Student: The target is a GvpL/GvpF family gas vesicle protein from Streptomyces: MTEVITYAYAVARDTDGVLEAELSGLPGVADAPVHLVHTRHCDDEVAAASPVPAQDFQEAALRTHLEDLDWLESVARAHHRVIEALAARTTVLPLRLATVVAA

The starting antibody Fv, numbered sequentially along each chain, is: VH: EVQLVQSGAEVKKPGESLRISCKGSGYSINGIFIEWVRQMPGKGLEWMGDILLQISLTNYSPSFQGHVTISADKSISTAYLQWSSLKASDTAMYYCARSTILDDGILEYWGQGTLVTVSS VL: DIVMTQTPLSLPVTPGEPASISCKSSQSLEDPFSDTNELTWYLQKPGQSPQLLIYWASNRYSGVPDRFSGSGSGTDFTLKISRVEAEDVGVYYCQNTLSAVSTFGQGTKLEIK

Folding the sequences together gives this model.
């Protein structure tokens, strides 16, 4: 019940490793912390991401939550808030809303 | 059966306003994006932007930001593309297409297109 | 924005011969946490709306003949037709479906010569 999966916001380059401090205290989707995680493609490519409850964000749960407008608006606002905070600091590639990766 | 039916062809003069529509049927609006694609005569496809119908959340290509308005009336499952002042360069075929939030922007269903002609 | 570059832009083919279309992106289309590549292929036959062919770089959409195949990862993708048929005539487009701002390639016009 406490299993988490990854919610991804954006991709960026962070060769200096200082960008994560700029995200300190920024609440993400589901009030989760926002972190930079290295992607699988190259060393300096990072994704801004949050750990989110699998019970709320796995595909079956998402289908149910998409009927809840307040929930959907809260996810969209948090998604855009994180992207705006990153874009104020660096060039980012925003990802589509509700980009999640299981396990 | 999923269908997207677009409003009919338009012939306009520069400076006129226009709103074209894309009405969907055969699906719940939950998690549905309607995406707009321009095709100028003899040219390729250009993504213009999209709207998440449930909450009217829009996203625009930088090339079209400020030049068109995307909107929706979710009570009738309809998305709109609108110009406040048409230019001759707006002459094109305009398609709507549907994706879902869960399908990562894959455009499985397309409307028949609306031909817009803007000439003096 | 991610720039999508298709080559060739024009592809005359003799029926029964193979065809290959390249699509290159200015940034990786790989999902940050999986092996999924968010690259989609469409065919627009003359006078028709575009139709979905391939999603996630290599998955054929329902009803698409198995002579169509997609491959590639990261920034470099290919659509192949093993034996071109007359009904394959049209313009082929790749699309970035990873980022919030989506982009199409310029299109490749496939013609029978």
């Amino acid at each position: 019940m406490t299993e988490v999966i990854t919610y991804a916001y954006a991709v960026a380059r962070d060769t200096d490793g200082v960008l994560e401090a700029e995200l300190s205290g920024l609440p993400g989707v589901a009030d989760a912390p926002v972190h930079l995680v290295h992607t699988r493609h190259c060393d300096d490519e990072v994704a801004a991401a949050s750990p989110v409850p699998a019970q709320d964000f796995q595909e079956a749960a998402l289908r149910t939550h998409l009927e809840d407008l307040d929930w959907l608006e809260s996810v969209a606002r948090a998604h855009h808030r994180v992207i705006e905070a990153l874009a104020a600091r660096t060039t980012v590639l925003p990802l589509r809303l509700a980009t999640v990766v299981a396990a | 059966e999923v269908q997207l039916v677009q409003s009919g062809a338009e012939v306009k003069k520069p400076g006129e306003s226009l709103r074209i529509s894309c009405k969907g049927s055969g699906y719940s609006i939950n998690g549905i994006f309607i995406e707009w694609v321009r095709q100028m005569p003899g040219k390729g496809l250009e993504w213009m932007g999209d709207i998440l119908l449930q909450i009217s959340l829009t996203n625009y290509s930088p090339s079209f930001q400020g030049h068109v308005t995307i909107s929706a009336d979710k009570s009738i499952s309809t998305a709109y593309l609108q110009w406040s002042s048409l230019k001759a360069s707006d002459t094109a075929m305009y398609y709507c297409a549907r994706s879902t939030i869960l399908d990562d922007g894959i455009l499985e269903y397309w409307g028949q297109g609306t031909l817009v002609t803007v000439s003096s | 924005d991610i720039v999508m570059t298709q080559t060739p832009l024009s592809l005359p083919v003799t029926p029964g011969e193979p065809a290959s279309i390249s699509c290159k992106s200015s940034q990786s289309l790989e999902d940050p946490f999986s092996d999924t590549n968010e690259l989609t292929w469409y065919l627009q036959k003359p006078g028709q709306s575009p139709q979905l062919l391939i999603y996630w770089a290599s998955n054929r959409y329902s009803g698409v003949p198995d002579r169509f195949s997609g491959s590639g990862s990261g920034t470099d993708f290919t659509l192949k037709i093993s034996r071109v048929e007359a009904e394959d005539v049209g313009v082929y487009y790749c699309q970035n479906t990873l980022s919030a701002v989506s982009t199409f390639g310029q299109g490749t016009k496939l013609e029978i010569k």

Tutor: Every structure and shift in binding discussed here is computed, not measured.

Student: What does VL D31→Q do in CDR-L1?

Tutor: It is predicted to boost binding, and this design becomes the incumbent. Both side chains only graze target T99 and V101. The change removes a negative charge, but the contacts don't explain the gain.

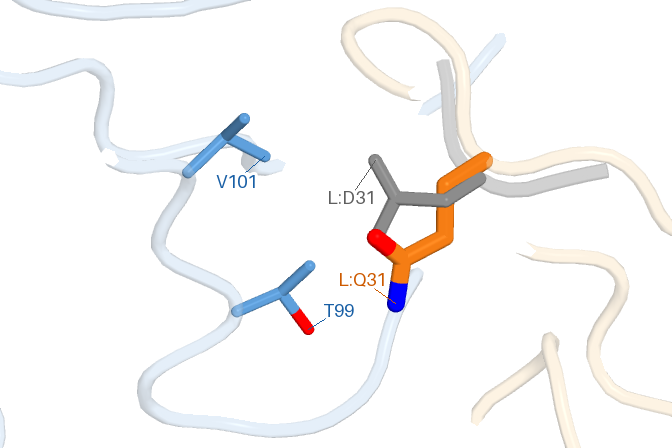
VL D31→Q near target T99 and V101, with the old side chain gray, the new one orange and target residues blue. The close-ups each come from a single predicted structure, whose polar contacts are dashed; only those that persist from model to model count as bonds in the text.

Student: And VH D104→L, in CDR-H3?

Tutor: That is predicted to destabilize the complex, so D104 stays. Aspartate brushes target R96, while leucine skims R96 through T99 without settling against them. It may give up a useful charge near the arginine for little burial.

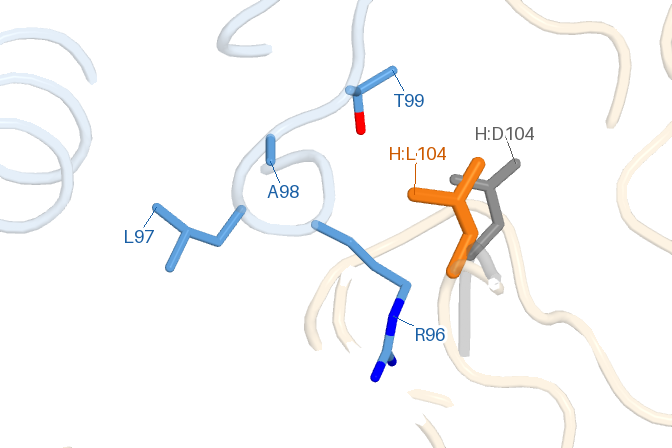
VH D104→L beside target R96, L97, A98 and T99.

Student: What about VH L57→Y in CDR-H2?

Tutor: This design is predicted to bind more tightly and takes over as the incumbent. Leucine lies against target H80, whereas tyrosine rests on A76. The small alanine plausibly leaves room on the helix for a flat ring.

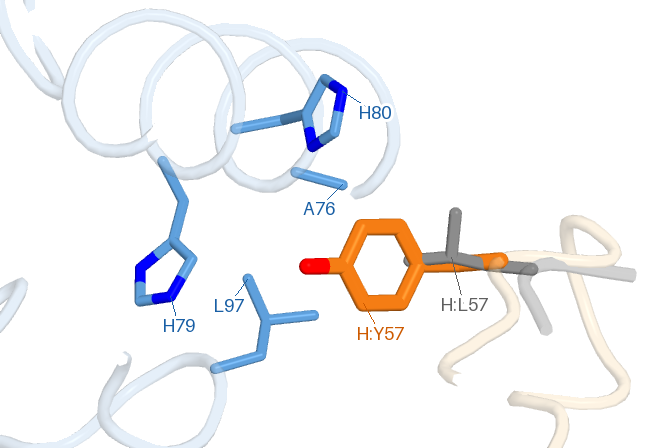
VH L57→Y with target A76, H79, H80 and L97.

Student: How do VL F33→L and VL A100→I fare together?

Tutor: Predicted binding is about the same, so neither is kept. In CDR-L1, leucine retains phenylalanine's contacts with target T6, V37 and V101 but loses A8, A47 and A49. In CDR-L3, isoleucine preserves the contacts with target P94 and adds L95. Elsewhere, VH Y57 gains a hydrogen bond to target H80. Gains and losses may cancel.

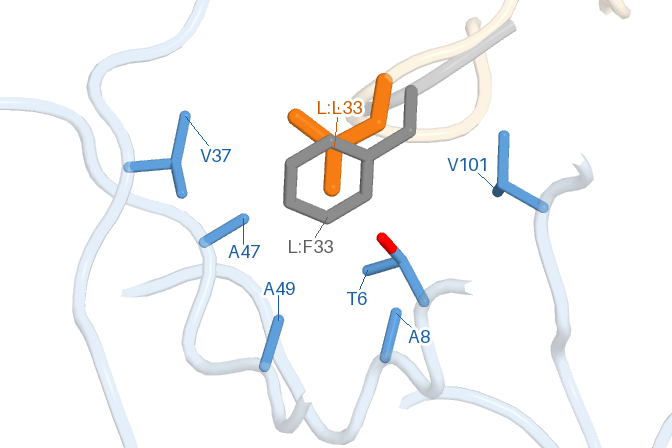
VL F33→L among target T6, A8, V37, A47, A49 and V101.

Student: What happens with VL Q27→L?

Tutor: It leaves predicted binding essentially unchanged, and the incumbent stands. This CDR-L1 glutamine hardly reaches target L93, and leucine makes no lasting contact, suggesting a peripheral position.

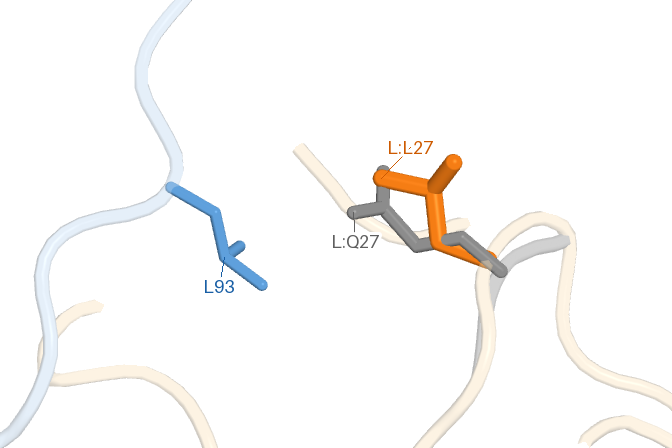
VL Q27→L near target L93.

Student: Suppose VH N30→K is paired with VH I101→W.

Tutor: The pair is predicted to diminish binding and is dropped. In CDR-H1, lysine still meets target L66 and E67, adding a salt bridge to the latter. In CDR-H3, tryptophan keeps target L66, L97 and A98, adding W71, L72 and a hydrogen bond to the L97 backbone. However, VH L102 loses target L66, and VL S28 loses target H41. The bulky ring might shift the fit, but neither change is isolated.

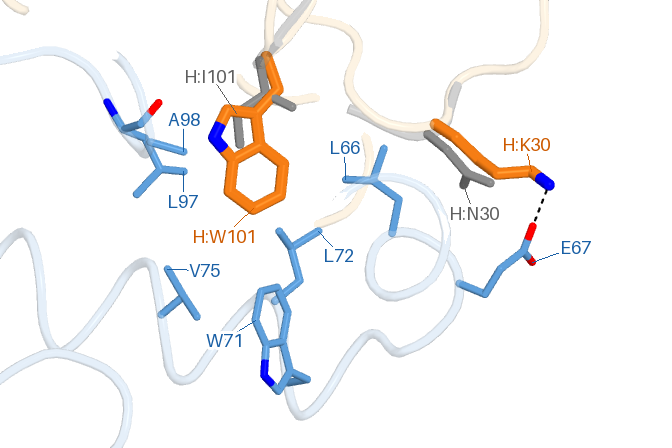
VH N30→K and I101→W with target L66, E67, W71, L72, L97 and A98.

Student: And VH L52→W in CDR-H2?

Tutor: That design is expected to be a weaker binder, so leucine remains. Tryptophan keeps target L72 and reaches L97, but among other shifts, VH N30 parts from target E67 and VH L102 from target L66. Accommodating the ring may disturb neighboring loops.

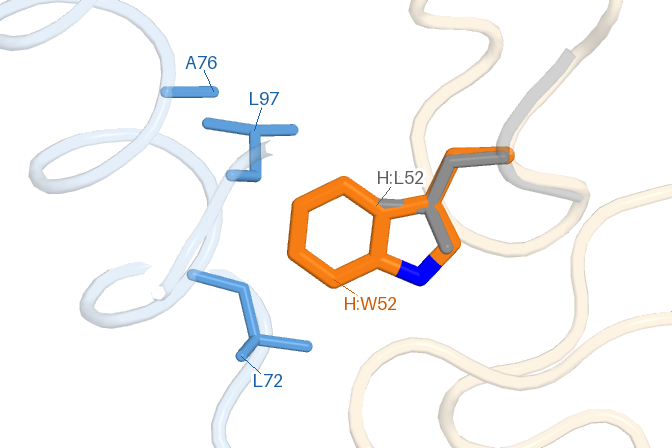
VH L52→W beside target L72, A76 and L97.

Student: What does VL T97→I do in CDR-L3?

Tutor: The complex is predicted to be about as stable, and threonine stays. A glancing contact with target R96 becomes a hydrogen bond from the binder's backbone, while VH L102 loses target L66, with no evident net benefit.

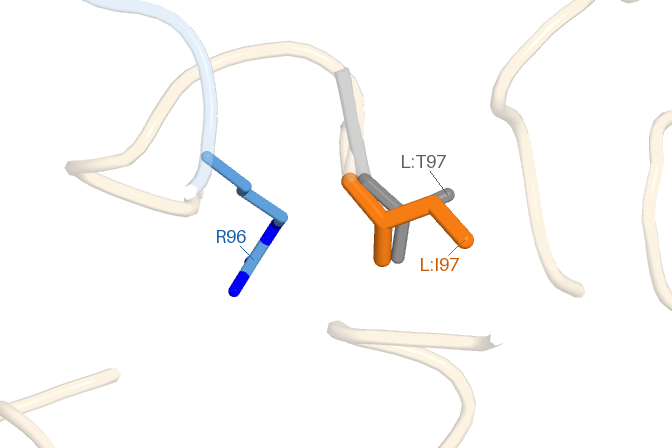
VL T97→I next to target R96.

Student: How about VH G105→L in CDR-H3?

Tutor: Predicted binding holds level, so the change is not adopted. Glycine scarcely meets target R96, whereas leucine lies against it, and VH S99 gains a hydrogen bond to it. Replacing a flexible glycine may carry an offsetting cost.

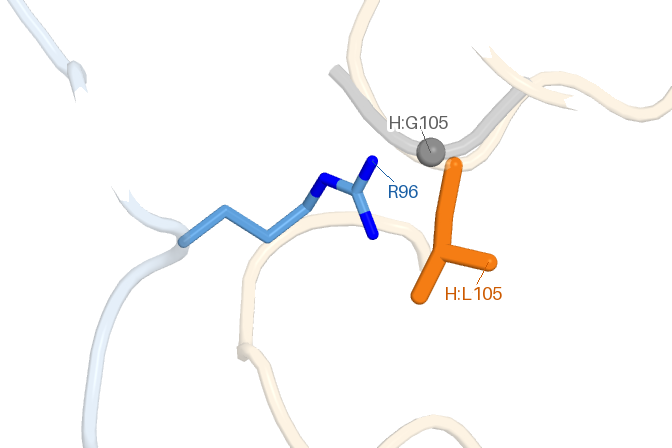
VH G105→L next to target R96.

Student: And VL A100→Q?

Tutor: It is expected to bind much like the incumbent, which stays. Both residues sit against target P94 and form a backbone-to-backbone hydrogen bond with it, an interaction that needs no particular side chain.

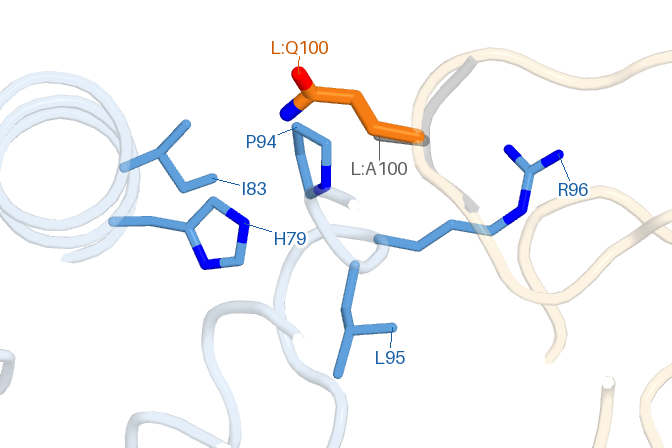
VL A100→Q with target H79, I83, P94, L95 and R96.

Student: What comes of VH F33→Q with VH L102→A?

Tutor: Together they are predicted to destabilize the complex, and both are discarded. In CDR-H1, phenylalanine has no persistent target contact, and glutamine only brushes target R96. In CDR-H3, alanine gives up leucine's packing against target L62, R63 and L66. Uncovering that helix is a likely cost, though losing the phenylalanine could also matter.

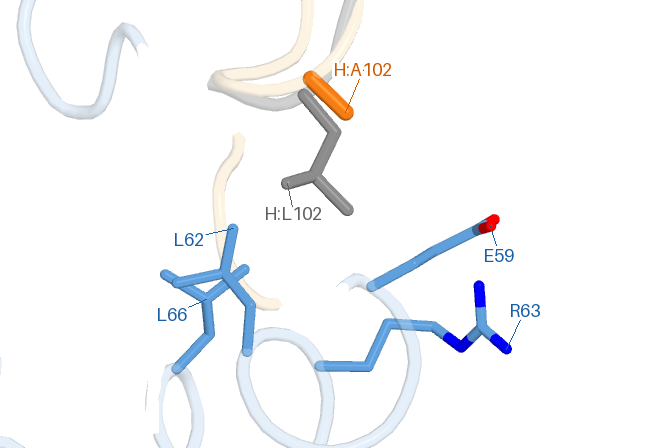
VH L102→A facing target E59, L62, R63 and L66.

Student: What about VL S34→R in CDR-L1?

Tutor: It makes no appreciable difference to predicted binding, so serine is retained. The serine's backbone hydrogen bond to target R40 disappears, and arginine merely grazes target V100 and V101. That bond seems to contribute little.

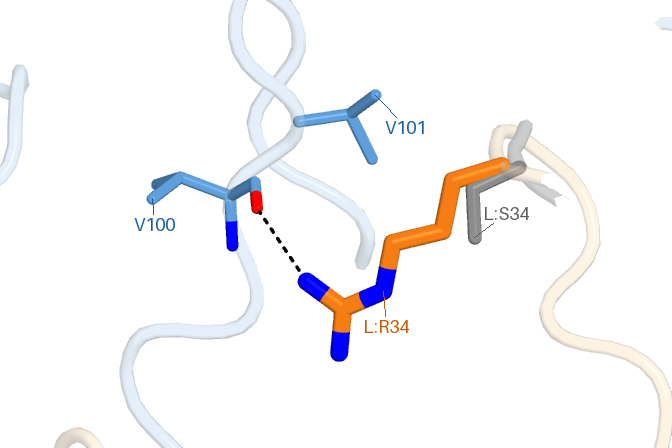
VL S34→R near target V100 and V101.

Student: How does VH Q54→T do alongside VH T100→Y?

Tutor: The combination is predicted to stabilize the complex and becomes the incumbent. In CDR-H2, threonine keeps target L69 but loses L72 and glutamine's hydrogen bond to the L66 backbone, while VH I55 picks up target L69. In CDR-H3, tyrosine replaces a residue with no stable contact, hydrogen-bonding to target R63 and covering L66, which VH N30 and L102 release. The ring's reach may help, but the credit belongs to the pair.

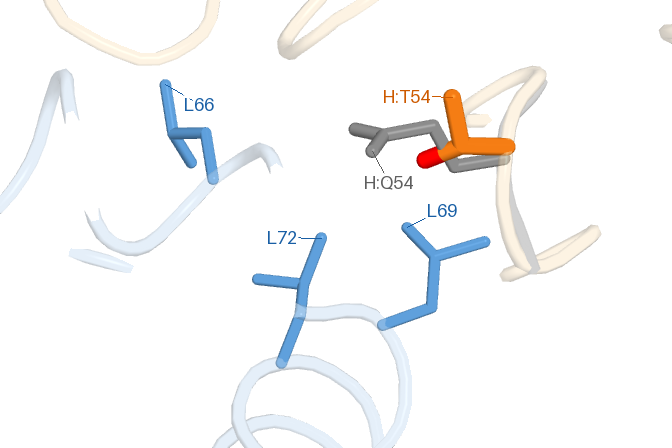
VH Q54→T with target L66, L69 and L72.

Student: And VL A100→S with VL V101→I?

Tutor: Binding is predicted to stay much the same, and neither is carried forward. Serine keeps the backbone hydrogen bond with target P94 but loses alanine's packing there. At VL position 101, either side chain only skims that proline.

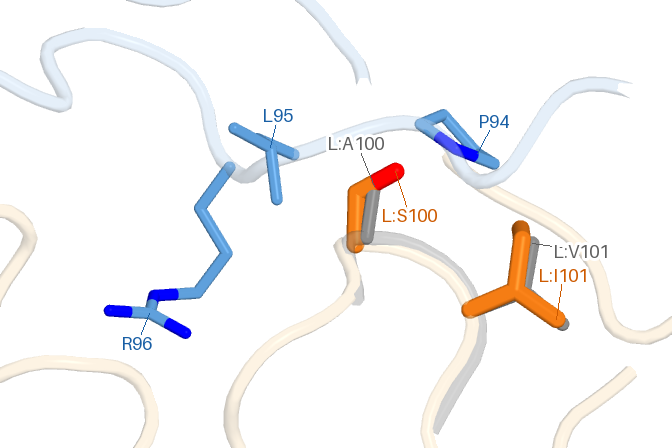
VL A100→S and V101→I beside target P94, L95 and R96.

Student: What does VL A100→W do?

Tutor: This design is predicted to bind more weakly, so alanine stays. Tryptophan keeps the target P94 contacts and adds H79, H80 and I83, but VL S99 loses its hydrogen bond to the P94 backbone. Since designs with serine, glutamine or isoleucine here hold level, the larger ring may be displacing the loop.

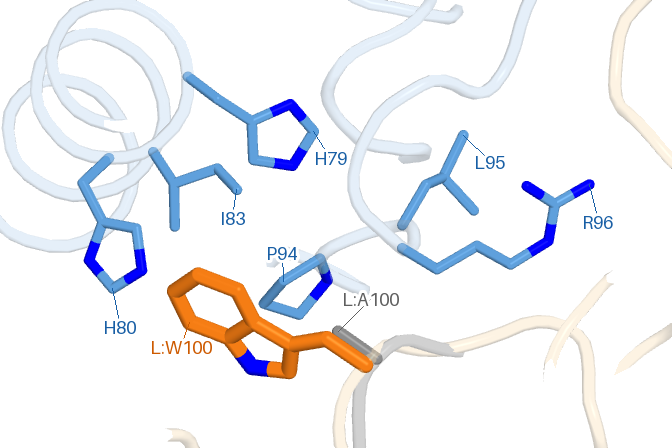
VL A100→W among target H79, H80, I83 and P94.

Student: How about VH Y100→F?

Tutor: It is expected to be a comparable binder, and the incumbent keeps tyrosine. Phenylalanine loses the hydrogen bond to target R63 but still covers L66, which VH N30 also regains. The hydroxyl therefore looks dispensable.

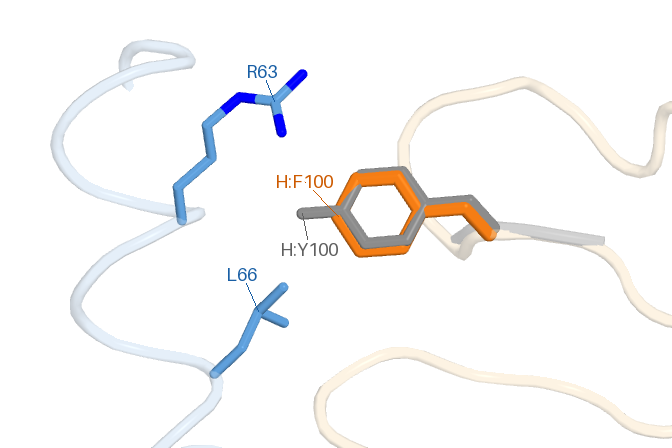
VH Y100→F with target R63 and L66.

Student: And VL S99→R in CDR-L3?

Tutor: That change is predicted to diminish binding and is left out. Arginine still lies against target L93 but lacks serine's hydrogen bond to the P94 backbone, and framework residue VL I2 loses target L93. A short polar side chain probably fits better so close to the strand.

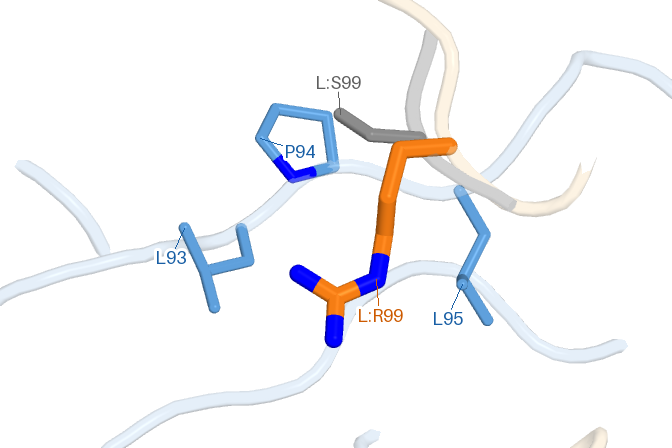
VL S99→R beside target L93, P94 and L95.

Student: Which design is best overall?

Tutor: The incumbent, carrying VL D31→Q with VH Q54→T, L57→Y and T100→Y. It is predicted to bind far more tightly than the start, with a confidently modelled interface: VH: EVQLVQSGAEVKKPGESLRISCKGSGYSINGIFIEWVRQMPGKGLEWMGDILLTISYTNYSPSFQGHVTISADKSISTAYLQWSSLKASDTAMYYCARSYILDDGILEYWGQGTLVTVSS VL: DIVMTQTPLSLPVTPGEPASISCKSSQSLEQPFSDTNELTWYLQKPGQSPQLLIYWASNRYSGVPDRFSGSGSGTDFTLKISRVEAEDVGVYYCQNTLSAVSTFGQGTKLEIK

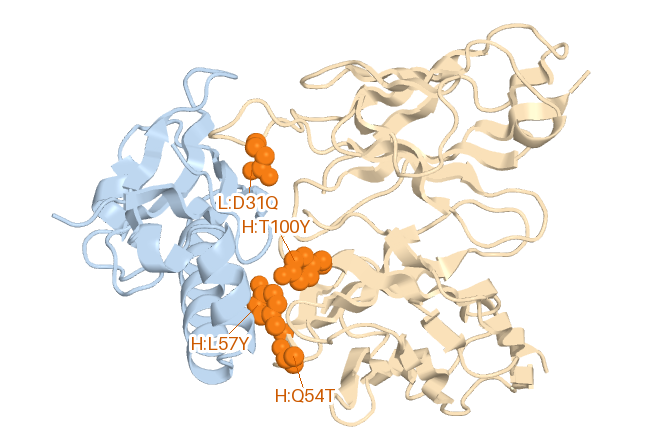
The final complex, with the target pale blue, the binder pale orange and side chains that differ from the start as orange spheres.

Student: So what does this target want from a binder?

Tutor: The predictions favor largely hydrophobic cover for its helices. VH L52, T54, I55 and Y57 span target L69, L72, E73 and A76. An aromatic ring at VH 100, with aliphatic VH I101 and L102, covers target L62, R63 and L66 and the loop at L97 and A98.

On VL, they favor glutamine over aspartate at 31 and retain nonpolar P32 and F33 against the target's strands, with acidic E30 and D35 pairing with target R40. Along target L93 to L95, the preferred design uses VL L98 for packing, a small hydrogen-bonding residue at VL 99 and the backbone of VL 100.

They disfavor tryptophan at VH 52 or VL 100, arginine at VL 99 and leucine at VH 104, as well as the VH pairs N30→K with I101→W and F33→Q with L102→A. Extra contacts alone often bring no predicted gain, especially when existing ones are lost elsewhere.